User: What surface does this nanobody cover on its target, an antibiotic biosynthesis monooxygenase from Terriglobales?

Target: MDHAVVLDVHMEAVPGRELELEKALLALVAPTREEPGCLTYLLHRNQEHSGRFLFYEKFRDQAALEAHLATSHFQKFAALRAAGNDPVAVVTVTKWNVVE

Starting nanobody: QVQLQESGGGLVQAGGSLRLSCAASGSVGVIVQATWYRQAPGKQREWVATMYLGGGTEYASSVEGRFTLSRDNAKNTVYLQMNSLKPEDTAVYYCNLFLLYHLYWGQGTQVTVSS

Computed backbone of the complex, before any changes:
Amino acid sequence: MDHAVVLDVHMEAVPGRELELEKALLALVAPTREEPGCLTYLLHRNQEHSGRFLFYEKFRDQAALEAHLATSHFQKFAALRAAGNDPVAVVTVTKWNVVE
Amino acid sequence: QVQLQESGGGLVQAGGSLRLSCAASGSVGVIVQATWYRQAPGKQREWVATMYLGGGTEYASSVEGRFTLSRDNAKNTVYLQMNSLKPEDTAVYYCNLFLLYHLYWGQGTQVTVSS
């Protein structure tokens, strides 16, 4: 699948804001899974650190990822973070190629 | 790794115009949202305007009709055109860019409007 865009997104909450971040991330899940170009969208919480989260995301192609970024639900998440009291302390985005 | 460079501030007489620029360099990718804030001396930071990925814009009521957002995707630059400036627009203006999950702030650019 040379066209698929595969991401993992690690996020760590600002201390004391773990539930707020989890709520914001959960709000993305159902609407994102309904996007025509979304193949996979899974939210995880770290077993040892309740303030650390992982999205595993797969989109049909680059255009599908860009459509996701333009959705009202993703724009709302972006605005929440930009509002001057961002609940996210750390974020790391890694892109992957499908091997098999 | 992304760096923001704000520019275009300065001293201008009331009724004048300025265009602020927020240029992103490095591994920028897609700009999901661009937001301008401003902070006047002794006041709290105030939202000015937001540009969304789909091209939609929103403005604070105090600037609507006078300020206009635009962008140049080839230069990874967002602009704030400020017309009919008033002394109350005097502030440090900050650019905020939301990229793929990463949030970046500029250092600020001073706008001073003399009466």
């Amino acid at each position: 699948m040379d066209h698929a865009v595969v991401l993992d997104v690690h996020m760590e909450a600002v201390p004391g804001r773990e539930l707020e971040l989890e709520k914001a991330l959960l709000a993305l899940v159902a609407p994102t899974r309904e996007e025509p170009g979304c193949l996979t969208y899974l939210l995880h919480r770290n077993q040892e650190h309740s303030g650390r989260f992982l999205f595993y995301e797969k989109f049909r192609d680059q255009a599908a990822l860009e459509a996701h970024l333009a959705t009202s639900h993703f724009q709302k998440f972006a605005a929440l973070r930009a509002a001057g009291n961002d609940p996210v302390a750390v974020v790391t985005v890694t892109k992957w190629n499908v091997v098999e | 790794q992304v760096q923001l460079q704000e520019s275009g501030g300065g001293l201008v007489q009331a009724g004048g115009s300025l265009r602020l620029s927020c240029a992103a360099s490095g591994s920028v990718g897609v700009i999901v949202q661009a937001t301008w804030y401003r902070q006047a001396p002794g006041k709290q930071r105030e939202w000015v305007a937001t540009m969304y990925l789909g091209g939609g814009t929103e403005y604070a009521s105090s600037v609507e009709g006078r300020f206009t957002l635009s962008r140049d995707n080839a230069k990874n630059t967002v602009y704030l055109q400020m017309n009919s400036l008033k002394p109350e627009d005097t502030a440090v203006y900050y650019c905020n860019l939301f990229l793929l999950y990463h949030l970046y702030w500029g250092q600020g650019t001073q706008v001073t409007v003399s009466s």

Expert: It covers a helical stretch from E66 to A82 and neighbouring strand residues, including V9, M11, V91 and V93. Numbering is sequential along each chain, with no antibody scheme. The structures, and every verdict on whether binding strengthens, weakens or holds, are computed rather than measured.

User: Taking that nanobody as the baseline, how does a mutant with Q33S, F98E and L103Y fare?

Expert: In CDR1, Q33 hydrogen-bonds to target Q75 and the A79 backbone. In CDR3, F98 lies against target F74, F77, A78 and R81, and L103 against A82 and D86. The mutant is far inferior by the score, with no reliable placement. A charge among those phenylalanines may be costly, but the replacements' effects cannot be separated.

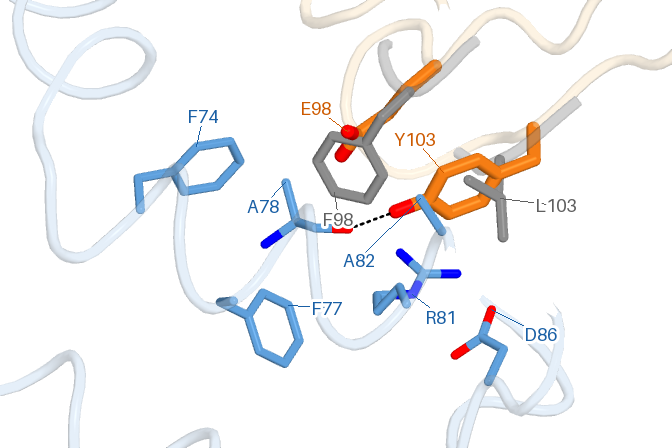
L103Y and F98E near target F74, F77, R81 and A82, with old side chains gray, new ones orange and target residues blue. Each close-up shows one of several predicted models, with close polar atoms joined by dashes; the text goes by what most predictions agree on, which may be fewer bonds.

User: What about L53F in CDR2?

Expert: L53 touches target L69 and A70. Predicted affinity is essentially unchanged. Phenylalanine keeps A70 and adds a backbone hydrogen bond to Q75, while binder positions 53 and 100 both lose L69. The gains and losses may cancel.

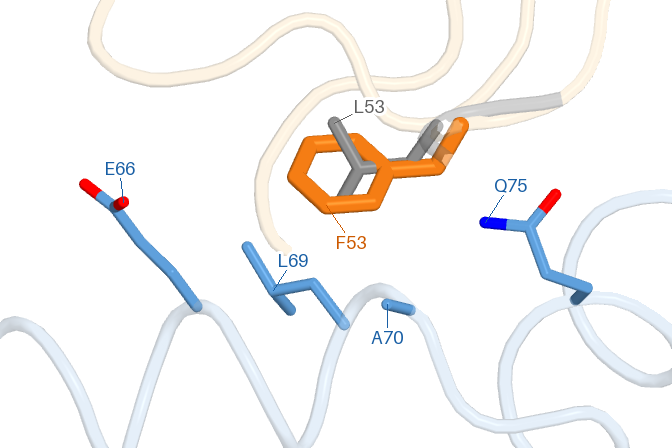
L53F with target L69, A70 and Q75.

User: And V30T in CDR1?

Expert: V30 rests against target E66 and L69. The mutant performs on a par with the baseline in silico. Threonine, similar in shape, retains L69 but not E66, suggesting that the latter contact matters little.

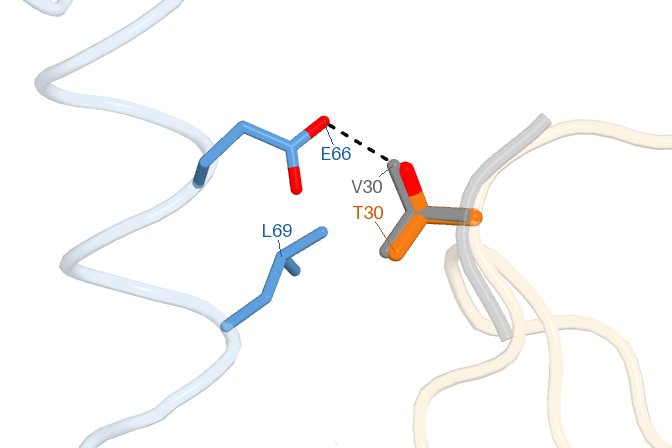
V30T beside target E66 and L69.

User: What does Y101P do in CDR3?

Expert: Y101 nestles among target V9, M11, F74, F77 and V93, hydrogen-bonding to Y41 and E57 and, through its backbone, to R81. By the score, the mutant is about level. Proline keeps the R81 bond and touches only V91 and V93. Binder L53 gains a backbone bond to Q75, while V30 and V32 leave L69. The contacts do not explain why losing so much costs so little.

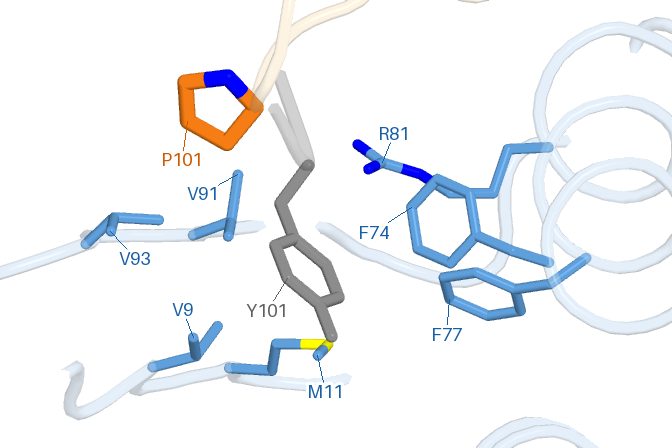
Y101P with target V9, M11, F74, R81 and V93.

User: What happens with L103Y alone?

Expert: L103 meets target A82 and D86. Predicted affinity falls, and the complex has no dependable arrangement. Tyrosine may be too bulky here, and it could account for part of the earlier triple mutant's decline.

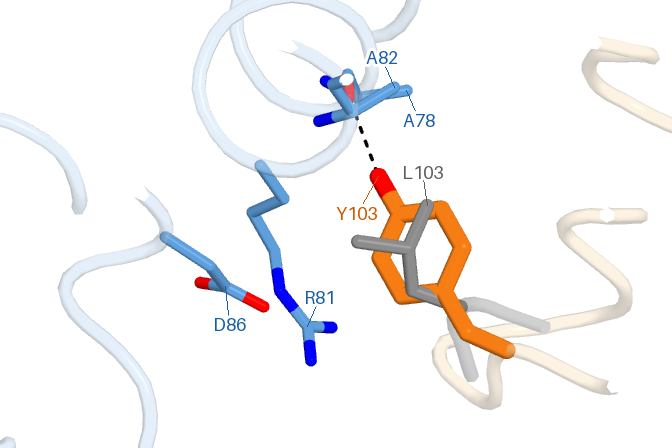
L103Y near target R81, A82 and D86.

User: How about L53S?

Expert: This removes the leucine lying against target L69 and A70. The mutant underperforms in silico. Serine hydrogen-bonds to Q75 but reaches neither former partner. Since phenylalanine is tolerated, nonpolar bulk probably matters here.

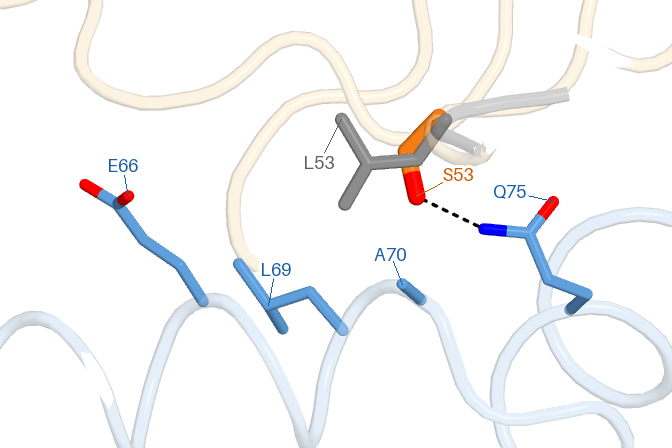
L53S with target L69, A70 and Q75.

User: Suppose L53D, Y101R and L103F come together?

Expert: L53 covers target L69 and A70, Y101 occupies the pocket around V9 and F74, and L103 touches A82. Predicted affinity drops sharply, and no trustworthy pose emerges. Charges at largely nonpolar sites and a ring at 103 are all plausible causes.

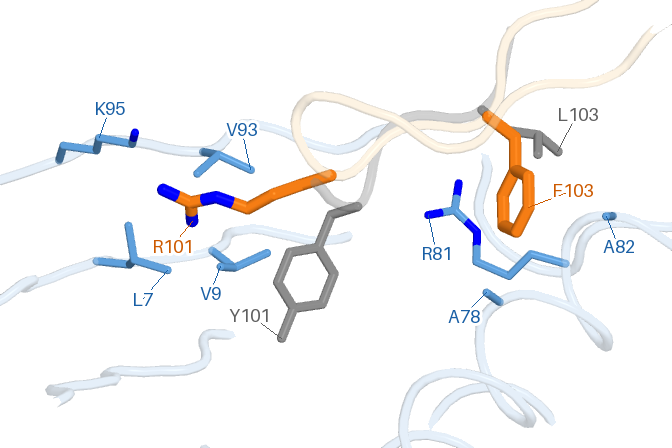
Y101R and L103F, overlaid on the baseline's pose, near target V9, R81, A82 and V93.

User: And Y52D, L100G and L103V?

Expert: Y52 contacts target Q75, L100 contacts L69 and V93, and L103 contacts A82 and D86. This mutant is inferior by the score. Aspartate only grazes Q75, glycine has no lasting partner, and valine meets R81. Binder Y101 gains L7, but V30 loses L69 and Q33 its bonds to the target backbone. Smaller side chains probably cover less surface, though none can be singled out.

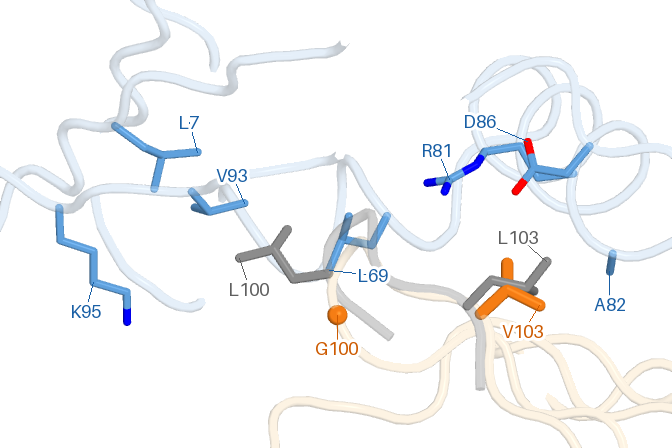
L103V and L100G with target L69, R81, A82 and V93.

User: What comes of Q33L?

Expert: Q33 lies over target A78 and A79, hydrogen-bonding to Q75 and to the backbone at Q75 and A79. The mutant outperforms the baseline in silico and takes its place. Leucine gives up those bonds but keeps both alanines. Their methyl groups likely suit a compact nonpolar partner, whereas glutamine's bonds may barely repay the cost of shedding water.

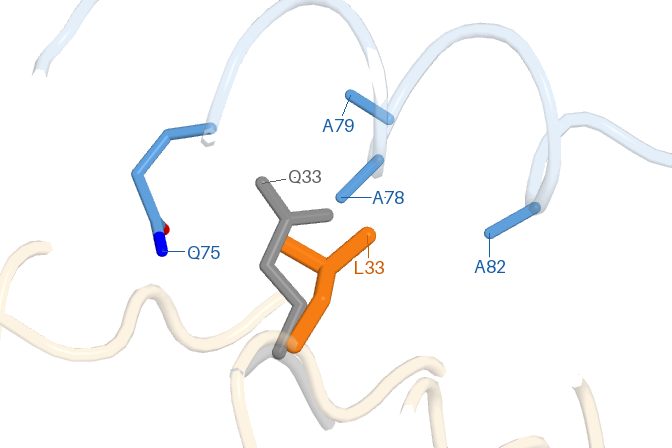
Q33L beside target Q75, A78 and A79.

User: From there, what about L33Y?

Expert: L33 sits on target A78 and A79. Predicted affinity declines. Tyrosine keeps both, adds A82 and hydrogen-bonds to the A78 and A82 backbone, while binder V30 loses L69. The larger ring may shift CDR1, and again hydrogen bonds here bring no evident advantage.

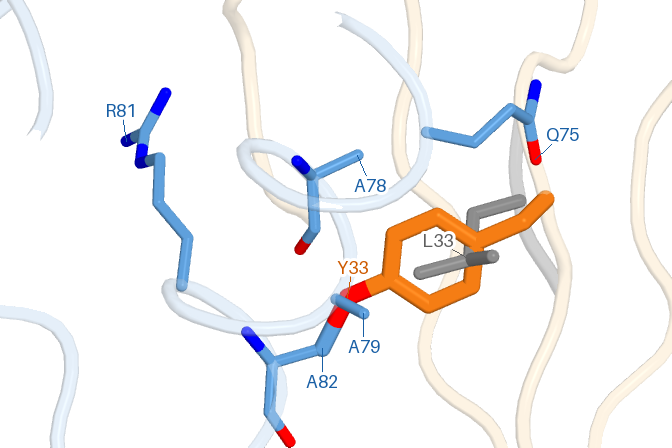
L33Y with target A78, A79 and A82.

User: How does Y101V compare?

Expert: Y101 fills the pocket by target V9, M11, F74 and F77, bonding to Y41 and E57. The score shows no real difference. Valine touches V9, V91 and V93 and preserves the backbone bond to R81. As with proline, the tyrosine's side-chain bonds appear dispensable in this setting.

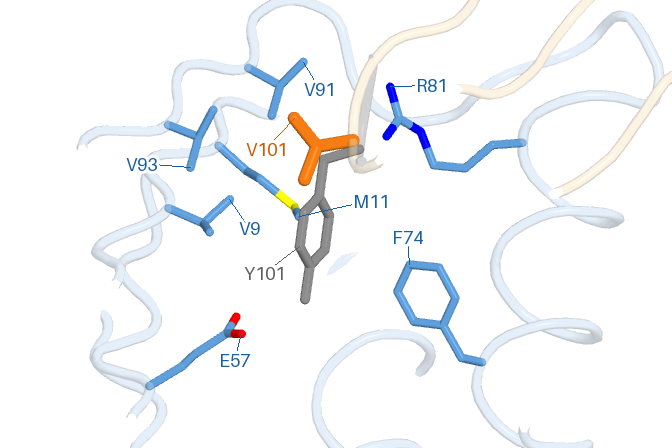
Y101V with target V9, R81, V91 and V93.

User: And L99F in CDR3?

Expert: L99 has no persistent contact with the target. The mutant is superior by the score and becomes the baseline. Phenylalanine has none either, while binder V30 loses E66 and L69, and L103 loses R81. The contacts do not explain the gain, though an effect on loop shape is possible.

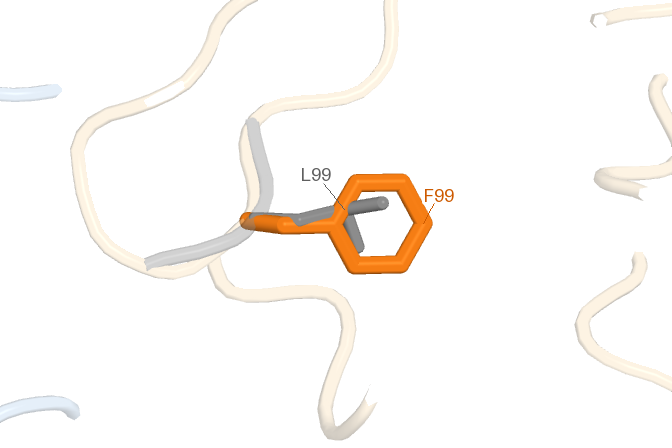
L99F, with no target residue near enough to draw.

User: What does V30W do?

Expert: V30 now has no stable target partner. The mutant underperforms in silico. Tryptophan reaches E66, but binder V32 and L53 lose their backbone bonds to Q75. Its bulk may nudge both loops out of position.

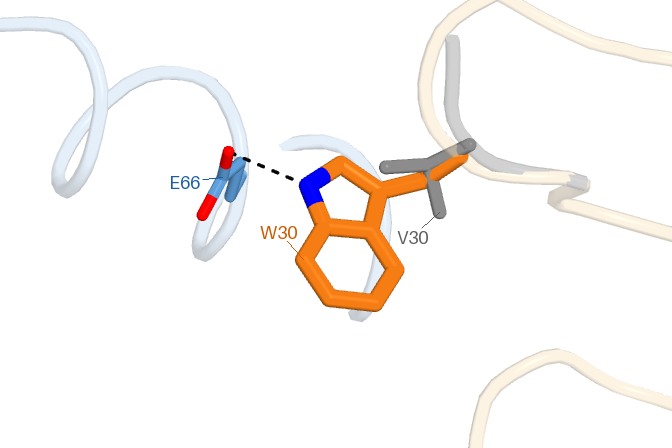
V30W beside target E66.

User: What about Y101L?

Expert: Y101 still occupies its pocket, bonded to target Y41 and E57. Predicted affinity goes down. Leucine keeps the nonpolar contacts and the R81 bond but loses Y41 and E57, while binder V30 regains E66 and L100 regains L69. Proline and valine lose the same bonds without penalty on earlier baselines, so that loss alone is no explanation. Leucine's shape or the presence of F99 might matter.

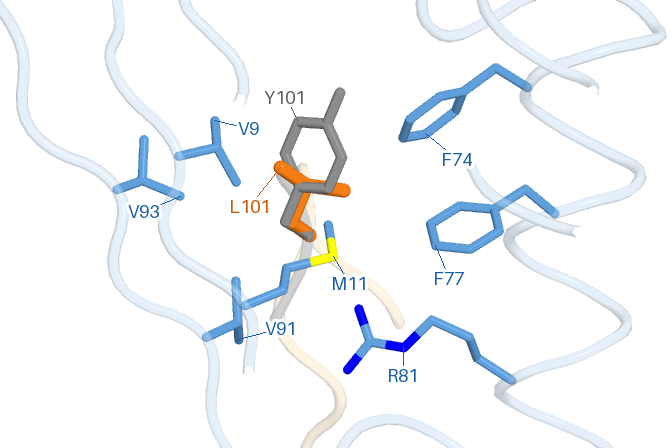
Y101L with target V9, M11, F74, F77 and V93.

User: And L33Y, L53N and Y101L combined?

Expert: L33 covers target A78 and A79, L53 covers L69 and A70, and Y101 holds the pocket. The mutant is far inferior by the score, and its placement is uncertain. L33Y and Y101L are each unfavorable alone, and asparagine may share serine's drawback at 53.

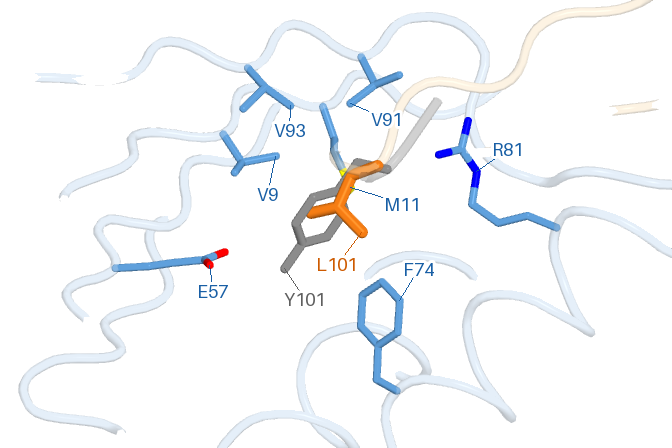
Y101L in the triple mutant, with target V9, M11, E57 and F74.

User: How do V30I, G54A and E58D fare together?

Expert: Neither V30 nor the CDR2 residues G54 and E58 touch the target consistently. Predicted affinity rises, making this the baseline. A54 now meets target A70, while I30 and D58 have no steady partner. The added methyl may extend the nonpolar patch beside binder L53, but no mutant isolates its contribution.

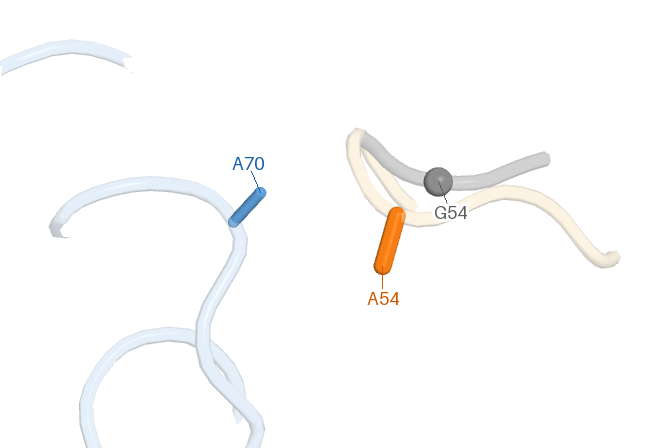
G54A beside target A70.

User: What about L100W?

Expert: L100 now touches only target V93. The mutant underperforms in silico. Tryptophan adds L7, L65 and K95, and binder L103 regains R81. However, binder N96 loses its bond to the A82 backbone, and Y101 no longer rests against E57. The large ring may displace CDR3 enough to outweigh its extra contacts.

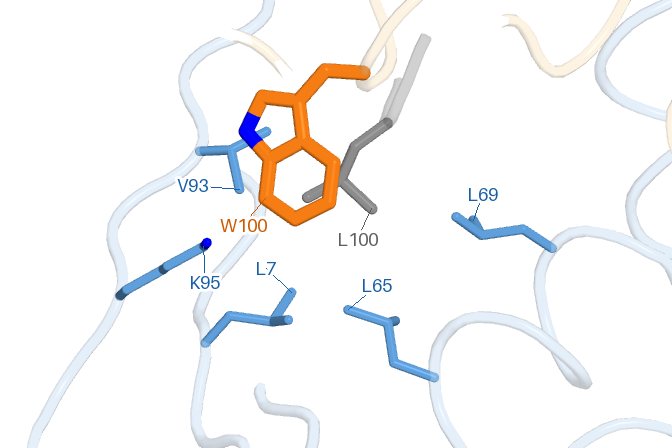
L100W with target L7, L65, V93 and K95.

User: Which design is best overall, and what does this target want?

Expert: The best carries V30I, Q33L, G54A, E58D and L99F. It is far superior to the start by the score, with moderate confidence in its modelled interface.

Final nanobody: QVQLQESGGGLVQAGGSLRLSCAASGSVGIIVLATWYRQAPGKQREWVATMYLAGGTDYASSVEGRFTLSRDNAKNTVYLQMNSLKPEDTAVYYCNLFFLYHLYWGQGTQVTVSS

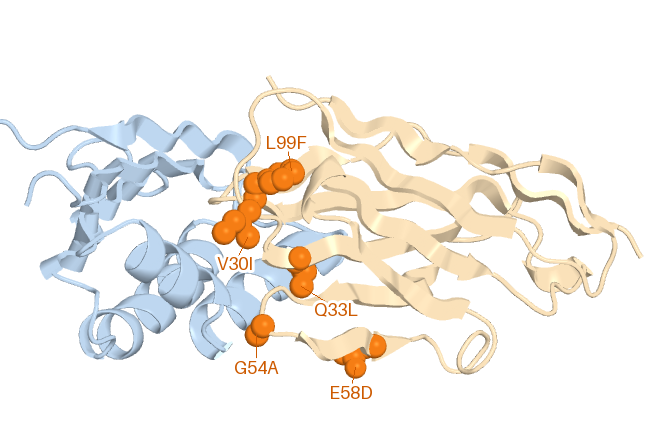
The final complex, with the target pale blue, the binder pale orange and side chains that differ from the start as orange spheres.

The predictions favor moderately sized nonpolar side chains against the target's helices: leucine at binder position 33 over A78 and A79, leucine or phenylalanine at 53 by A70, and possibly alanine at 54. Binder V32 and F98 cover target F74, while hydrogen bonds involving backbone atoms link the binder to Q75, R81 and A82.

In CDR3, they favor leucine at 100 against target V93 and at 103 against A82, with phenylalanine at 99 despite its lack of direct contact. Tyrosine at 101 fills the pocket, although proline and valine do about as well on earlier baselines.

They disfavor tryptophan at 30 or 100, tyrosine at 33 or 103, serine at 53 and leucine at 101. Charges at 53, 98 and 101 are suspect, but appear only in combinations. Extra contacts or hydrogen bonds alone do not reliably raise predicted affinity.